The target is NrdH-redoxin from Rheinheimera.

Target sequence: MSATPLVLYSTWGCHLCEEAQSLLTQQQLSFTVLDIVDDPVAFAKFRTSIPVLGAGFQYLYWPFDQESLRDFINEHSLQGK

Starting antibody Fv, with VH and VL each numbered sequentially: VH: EVQLVESGGGLVQPGGSLRLSCAASGFTDSSPREHWVRQAPGKGLEWVASIAADGSKTSYADSVKGRFTISADTSKNTAYLQMNSLRAEDTAVYYCARRRRTDDPYALFTFHYWGQGTLVTVSS VL: DIQMTQSPSSLSASVGDRVTITCRASQSDDGFFAWYQQKPGKAPKLLIYSASKLQSGVPSRFSGSRSGTDFTLTISSLQPEDFATYYCQQSYGRIITFGQGTKVEIK

The predicted pose of the binder on its target:
Amino acid sequence: MSATPLVLYSTWGCHLCEEAQSLLTQQQLSFTVLDIVDDPVAFAKFRTSIPVLGAGFQYLYWPFDQESLRDFINEHSLQGK
Amino acid sequence: EVQLVESGGGLVQPGGSLRLSCAASGFTDSSPREHWVRQAPGKGLEWVASIAADGSKTSYADSVKGRFTISADTSKNTAYLQMNSLRAEDTAVYYCARRRRTDDPYALFTFHYWGQGTLVTVSS
Amino acid sequence: DIQMTQSPSSLSASVGDRVTITCRASQSDDGFFAWYQQKPGKAPKLLIYSASKLQSGVPSRFSGSRSGTDFTLTISSLQPEDFATYYCQQSYGRIITFGQGTKVEIK
Repeated sequence: MSATPLVLYSTWGCHLCEEAQSLLTQQQLSFTVLDIVDDPVAFAKFRTSIPVLGAGFQYLYWPFDQESLRDFINEHSLQGK
Repeated sequence: EVQLVESGGGLVQPGGSLRLSCAASGFTDSSPREHWVRQAPGKGLEWVASIAADGSKTSYADSVKGRFTISADTSKNTAYLQMNSLRAEDTAVYYCARRRRTDDPYALFTFHYWGQGTLVTVSS
Repeated sequence: DIQMTQSPSSLSASVGDRVTITCRASQSDDGFFAWYQQKPGKAPKLLIYSASKLQSGVPSRFSGSRSGTDFTLTISSLQPEDFATYYCQQSYGRIITFGQGTKVEIK
């Protein structure tokens, strides 16, 4: 496992979360999807903000696009592979 | 048209078992989170159990933990509630319910779709 | 442990009356409240989500509001089809809680 795994905070039925996941997949990033309903800490933190991309203690909040996603990954020592 | 149809209710003796089914049709996605909510005669609504869209996570009300098991068969778009060690207080109409897809994050946690309900009577 | 105290448990009202129903949450929440209407023999129907947003197809005489942990459903001018039982709901992650219900009866 890399030192800074990517986590997409999401939930079922969230159209923006699906869009975010598509952006991550298009950049061929390695990430896990976390349903905030199933994680009390994530729910309390992100329940009105999903989708959120996490890399350790750094977060990229929606909206983001291919450019801002790439910038975030570069700033935090690229993790997607 | 979206539809949820419960089945499997009936009369059962205390200590008995019953399996409820919730068949979903008209949905364009594969596996929304499934919920069971019950209503005892003349009483209010009580959430019973939920299962995650992929079937991997379940949750239960304290009143049914250890006795009820929720499961899903995604190939049949059907959720199940296995009810064991039934008690008189489990007598209720059992509804299944689902959330809808939406861009409003606050709407992701409300029940937009309900079935018609199936009656379970636990009596000697 | 999240509990909802809904009041009143029942009320009698006439067509045209303004009706107010309140739920108090035992725990602070950030707007995951819903209101449902249920007529006898029928499944519940969503009226209000996000404490104050009206579900599509619900008449504008229904409104919801929040003050801290107090949530209110208001019917501005009661109609014959509004005689029903009303439930509030809070969700916090996997925990889902309903109020005890308020039966609105014809006076």

All structures and effects on binding described here are computed predictions, and none has been measured.

We start with VL p.Gly93Lys, at a CDR-L3 glycine that grazes target Val37 and Phe43. In this mutant, the binder's predicted hold on the target is weaker. No reliable pose emerges, though a long, charged side chain may be awkward beside that hydrophobic pair.

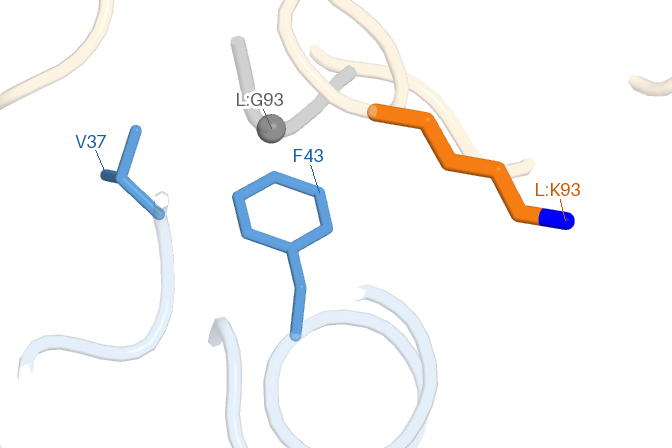
VL p.Gly93Lys near target Val37 and Phe43, with the old side chain gray, the new one orange and target residues blue. In every panel, a dashed line is a polar contact in that particular model; the text counts only contacts that most of the models share.

Next is VH p.Thr102Ala + p.Phe109Trp, in CDR-H3. Thr102 makes a backbone-to-backbone hydrogen bond with target Gly13, and Phe109 rests against target Val37 and Phe43. This mutant should bind about as avidly as the parent sequence, which stays. Ala102 keeps the backbone bond and adds target His15, while Trp109 also reaches target Thr11, Ile36 and Ile50. VH Tyr106 gains a bond to the target Thr48 backbone, but VH Asp29 leaves target Trp12, so gains and losses may cancel.

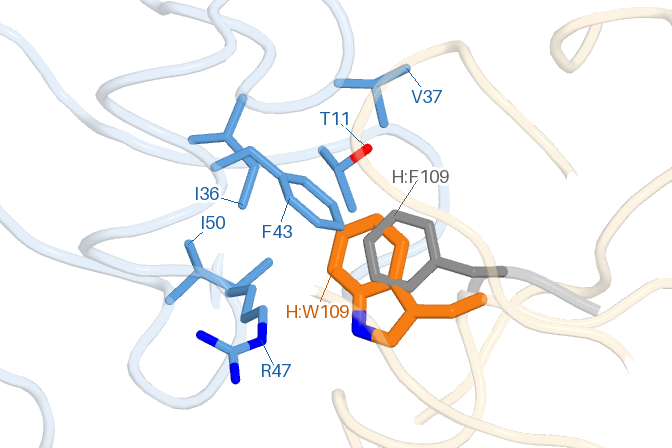
VH p.Phe109Trp with target Thr11, Ile36, Val37, Phe43 and Ile50.

VH p.Thr102Leu changes that Gly13-bonded threonine alone. Modelled with the target, it is seemingly a much weaker binder. The pose is too uncertain to interpret, but leucine may be too bulky where the backbones meet.

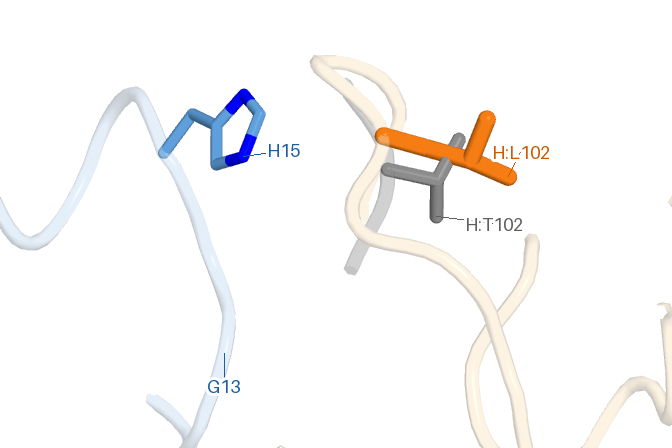
VH p.Thr102Leu near target Gly13 and His15.

VL p.Arg94Asp reverses the charge of a residue that lies against target Val37 and forms a salt bridge with target Asp38. As far as predicted binding goes, it is neutral and is not kept. Asp94 only brushes Val37, suggesting that this bridge contributes little.

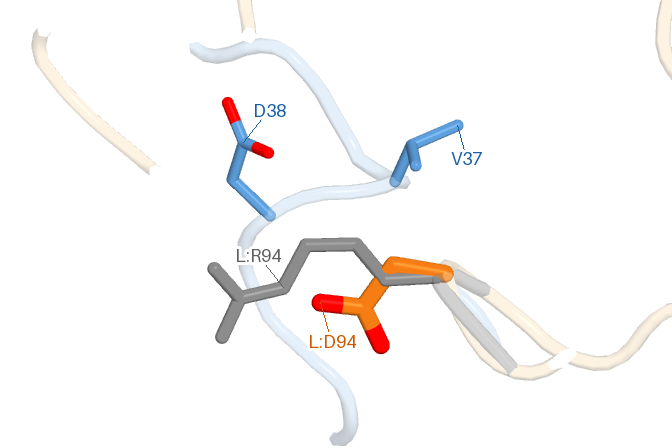
VL p.Arg94Asp with target Val37 and Asp38.

VL p.Gly93Pro puts a rigid ring at the glycine skimming target Val37 and Phe43. This mutant is predicted to bind about as well, so the parent sequence stands. Pro93 makes no lasting contact, and VL Arg94 loses its salt bridge, while VH Pro105 and Leu108 pick up target Thr48 and Val37, respectively. Compact proline is apparently tolerated.

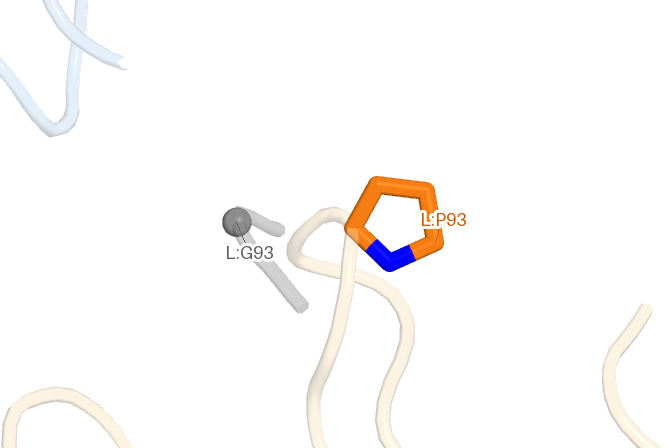
VL p.Gly93Pro, with the old binder laid onto the new pose and no target residue close enough to draw.

VL p.Asp30Phe replaces a CDR-L1 aspartate salt-bridged to target Arg47. If we introduce it, we can expect looser binding. There is no trustworthy pose, but losing a negative charge beside the arginine is a plausible cause.

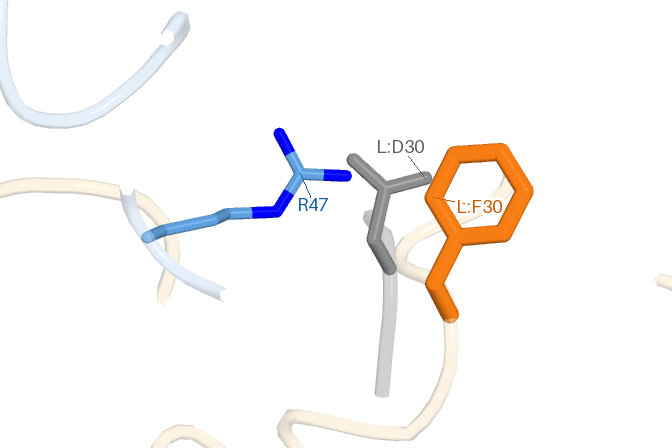
VL p.Asp30Phe near target Arg47.

Nearby, VL p.Phe32Glu replaces a ring that leans on the same target Arg47. Here the computed hold on the target is stronger, and this mutant becomes the parent sequence. Glu32 forms a salt bridge with Arg47, which seems to favor a complementary charge over aromatic packing.

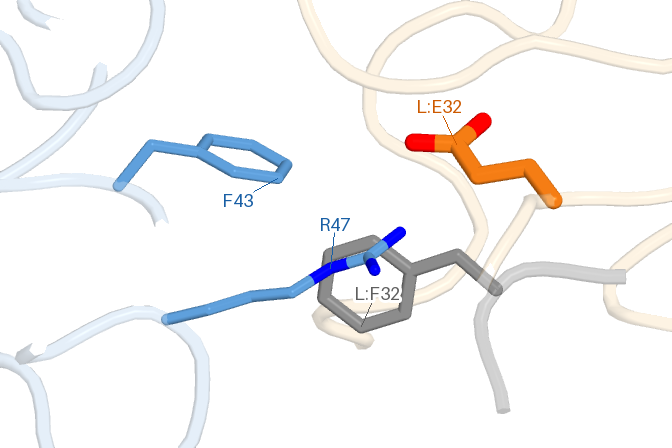
VL p.Phe32Glu with target Phe43 and Arg47.

VH p.Thr102Gly removes the side chain from the residue whose backbone bonds to target Gly13. This binder should bind far less avidly than the parent sequence. Gly102 loses the bond and hardly meets target Gly13 or His15. In this setting, glycine's flexibility may let the loop drift.

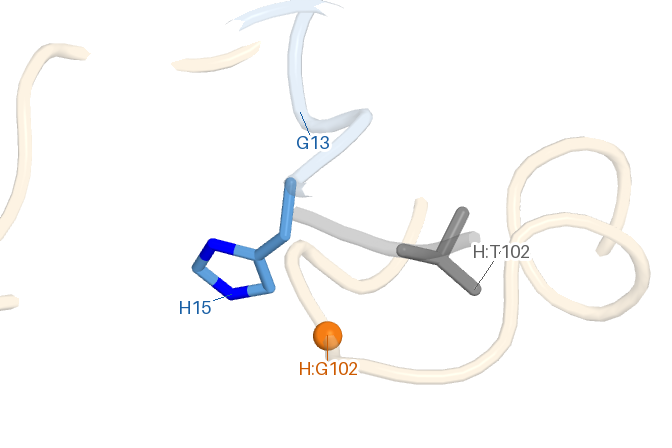
VH p.Thr102Gly near target Gly13 and His15.

In VH p.Tyr106Trp + VL p.Arg94Lys, the original tyrosine sits against target Arg47 and Thr48, while the arginine by now only grazes target Val37 and Asp38. The modelled mutant is seemingly a weaker binder. Trp106 keeps only Thr48, whereas Lys94 contacts Val37 and Asp38 and bonds backbone-to-backbone with Val37. Losing the Arg47 contact may be the cost, but the substitutions cannot be separated.

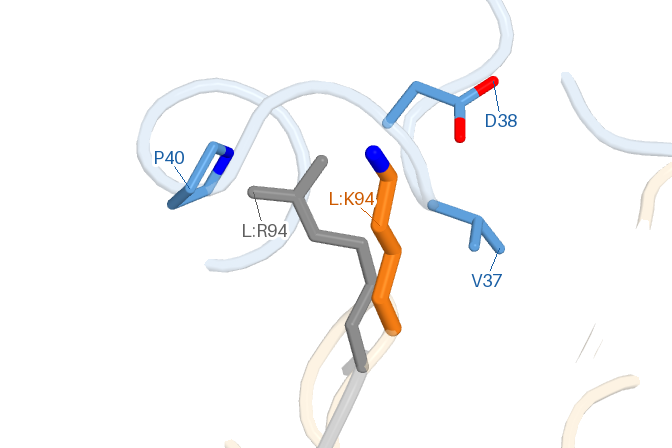
VL p.Arg94Lys with target Val37, Asp38 and Pro40.

VH p.Arg101Met alters a CDR-H3 arginine that lies along target Trp12 and Gly13 and pairs with target Glu18. For predicted binding, it is severely detrimental. Met101 preserves the packing but not the salt bridge, and VL Asp30 also loses its bridge to target Arg47. The positive charge is probably what matters most here.

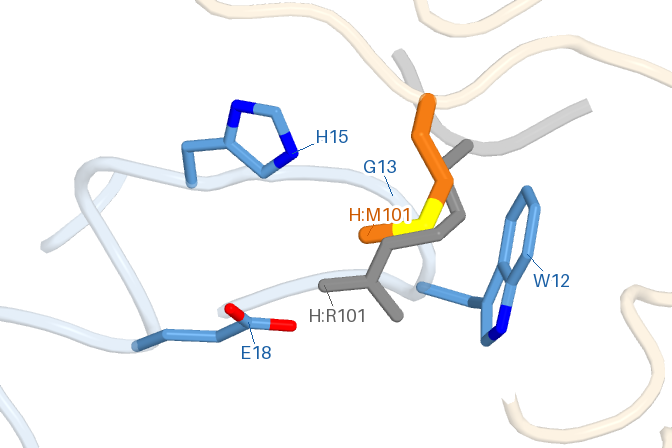
VH p.Arg101Met with target Trp12, Gly13, His15 and Glu18.

Now take VH p.Pro105Val + p.Leu108Phe. Pro105 nestles against target Arg47 and Thr48, its backbone hydrogen-bonded to Arg47, and Leu108 touches target Val37. This mutant is predicted to bind worse. Val105 contacts target Cys14 instead, and Phe108 spreads over target Thr11, Ile36, Val37 and Phe43. The VH Thr102 backbone bond and the VL Glu32 salt bridge both disappear, so either substitution may be distorting CDR-H3.

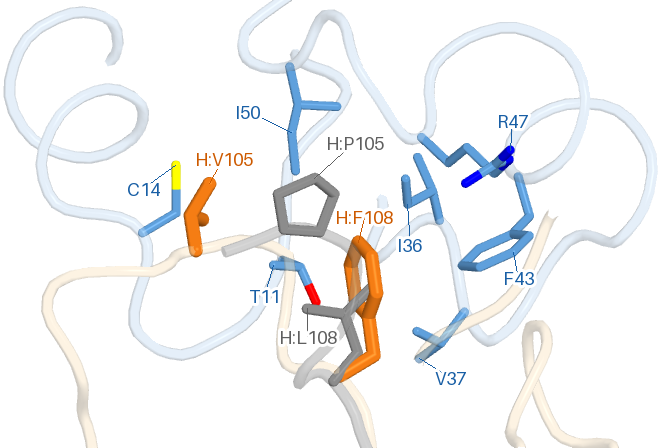
VH p.Pro105Val + p.Leu108Phe with target Thr11, Cys14, Ile36, Val37, Phe43 and Arg47.

VH p.Asp103Tyr replaces an aspartate that touches target Cys14 and His15 and hydrogen-bonds to the His15 backbone. With it, we can expect tighter binding, and it joins the parent sequence. Tyr103 settles against target Thr11, Cys14 and Ile50 and bonds to the target Arg47 backbone. A ring with a polar tip seems to suit this largely nonpolar patch, enough to outweigh VH Arg101 and Thr102 losing contact with target Gly13.

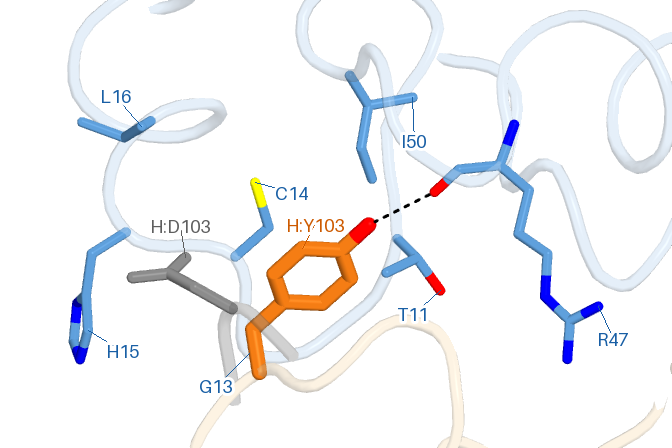
VH p.Asp103Tyr with target Thr11, Cys14, His15, Arg47 and Ile50.

VL p.Gly93Ile enlarges the glycine that now just skims target Phe43. The mutant's predicted hold is weaker. Ile93 does contact target Val37, Pro40 and Phe43, but the pose shifts. VH Ala53 and Arg101 gain contacts around target Trp12 to His15, while VH Arg33 loses its salt bridge to target Asp38 and VH Arg99 lets go of Trp12. Bulk here probably pushes the binder out of position.

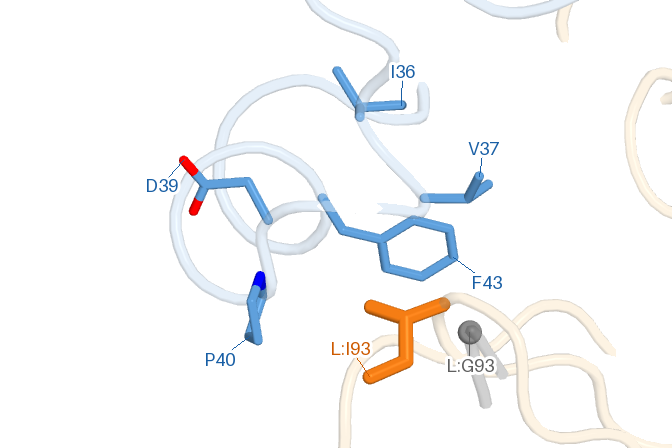
VL p.Gly93Ile with target Val37, Pro40 and Phe43.

VH p.Ser30Ile + p.Arg101Ser changes a CDR-H1 serine that grazes target Trp12, along with the arginine that contacts Trp12 and pairs with target Glu18. This binder should bind far less avidly than the parent sequence. Ile30 finds no stable contact, and Ser101 merely brushes target Gly13. VH Asp54 reaches Trp12, but VH Arg99 leaves it and VH Leu108 leaves target Val37. The lost Glu18 bridge is the likely cause, as with methionine, though Ile30 may contribute.

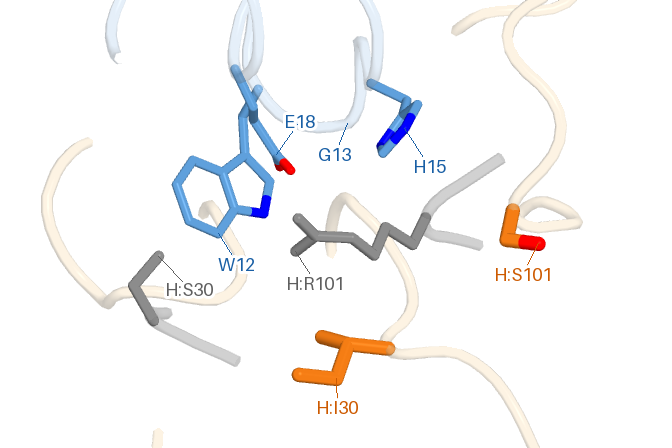
VH p.Ser30Ile + p.Arg101Ser with target Trp12, Gly13, His15 and Glu18.

Consider VH p.Thr102Gly + VL p.Arg94Thr. In the current parent sequence, Thr102 has no persistent target contact and Arg94 is salt-bridged to target Asp38. The modelled mutant is seemingly a stronger binder and becomes the new parent sequence. Gly102 restores the backbone bond to target Gly13, VH Ser31 gains a backbone hydrogen bond to target Trp12, and Thr94 only grazes target Val37 and Asp38. Glycine fared badly here earlier, so its flexibility may help only once VH Tyr103 anchors the loop. The contribution of Thr94 is not isolated, however.

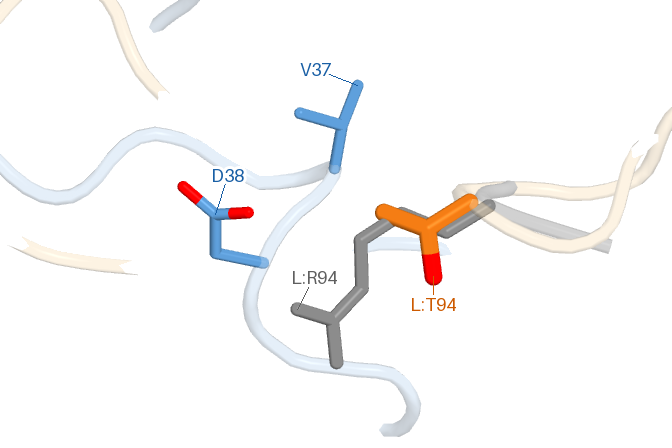
VL p.Arg94Thr near target Val37 and Asp38.

VH p.Ser31Gln changes the serine whose backbone bonds to target Trp12. For predicted binding, it is neutral and is not carried forward. Gln31 makes the same bond, which presumably depends little on the side chain.

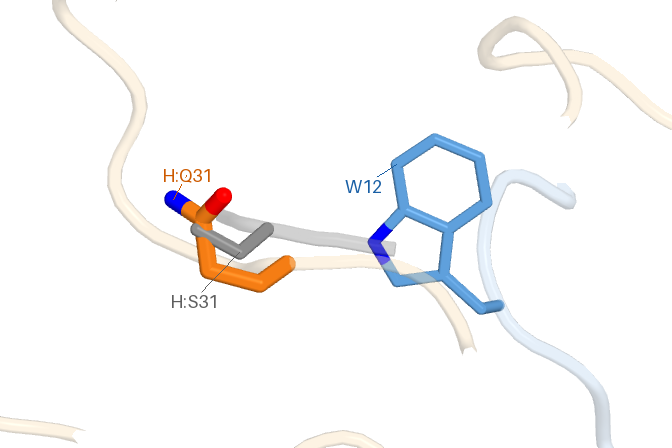
VH p.Ser31Gln with target Trp12.

The best design overall carries VH p.Thr102Gly + p.Asp103Tyr and VL p.Phe32Glu + p.Arg94Thr. It has a confidently modelled interface and is predicted to bind far better than the starting Fv.

Final sequence: VH: EVQLVESGGGLVQPGGSLRLSCAASGFTDSSPREHWVRQAPGKGLEWVASIAADGSKTSYADSVKGRFTISADTSKNTAYLQMNSLRAEDTAVYYCARRRRGYDPYALFTFHYWGQGTLVTVSS VL: DIQMTQSPSSLSASVGDRVTITCRASQSDDGEFAWYQQKPGKAPKLLIYSASKLQSGVPSRFSGSRSGTDFTLTISSLQPEDFATYYCQQSYGTIITFGQGTKVEIK

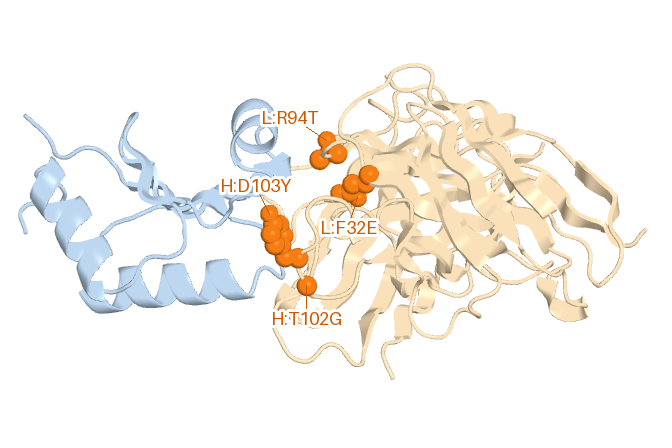
The whole final complex, with the target pale blue, the binder pale orange and side chains that differ from the start as orange spheres.

The predictions favor an interface led by CDR-H3. It needs a positive charge at VH 101 for target Glu18, and does well with tyrosine at VH 103 against target Thr11, Cys14 and Ile50. A small residue at VH 102 lets the backbone meet target Gly13, although glycine succeeds only alongside VH Tyr103 and VL Thr94.

Target Arg47 and Thr48 are covered by VH Pro105 and Tyr106. Acidic residues at VL 30 and 32 are favored near Arg47, though neither salt bridge persists in the final model, where Asp30 bonds through its backbone. Hydrophobic VH Leu108, VH Phe109 and VL Tyr92 cover target Val37 and Phe43. VH 30 to 32, Arg99 and Arg101 surround target Trp12, and VH Arg33 pairs with target Asp35 and Asp38, making a positive charge at VL 94 seemingly dispensable.

The predictions argue against neutralizing VH Arg101 or VL Asp30, and against bulky side chains at VH 102 or VL 93. Larger aromatics at VH 106, 108 and 109, each tried only with another substitution, bring no predicted gain.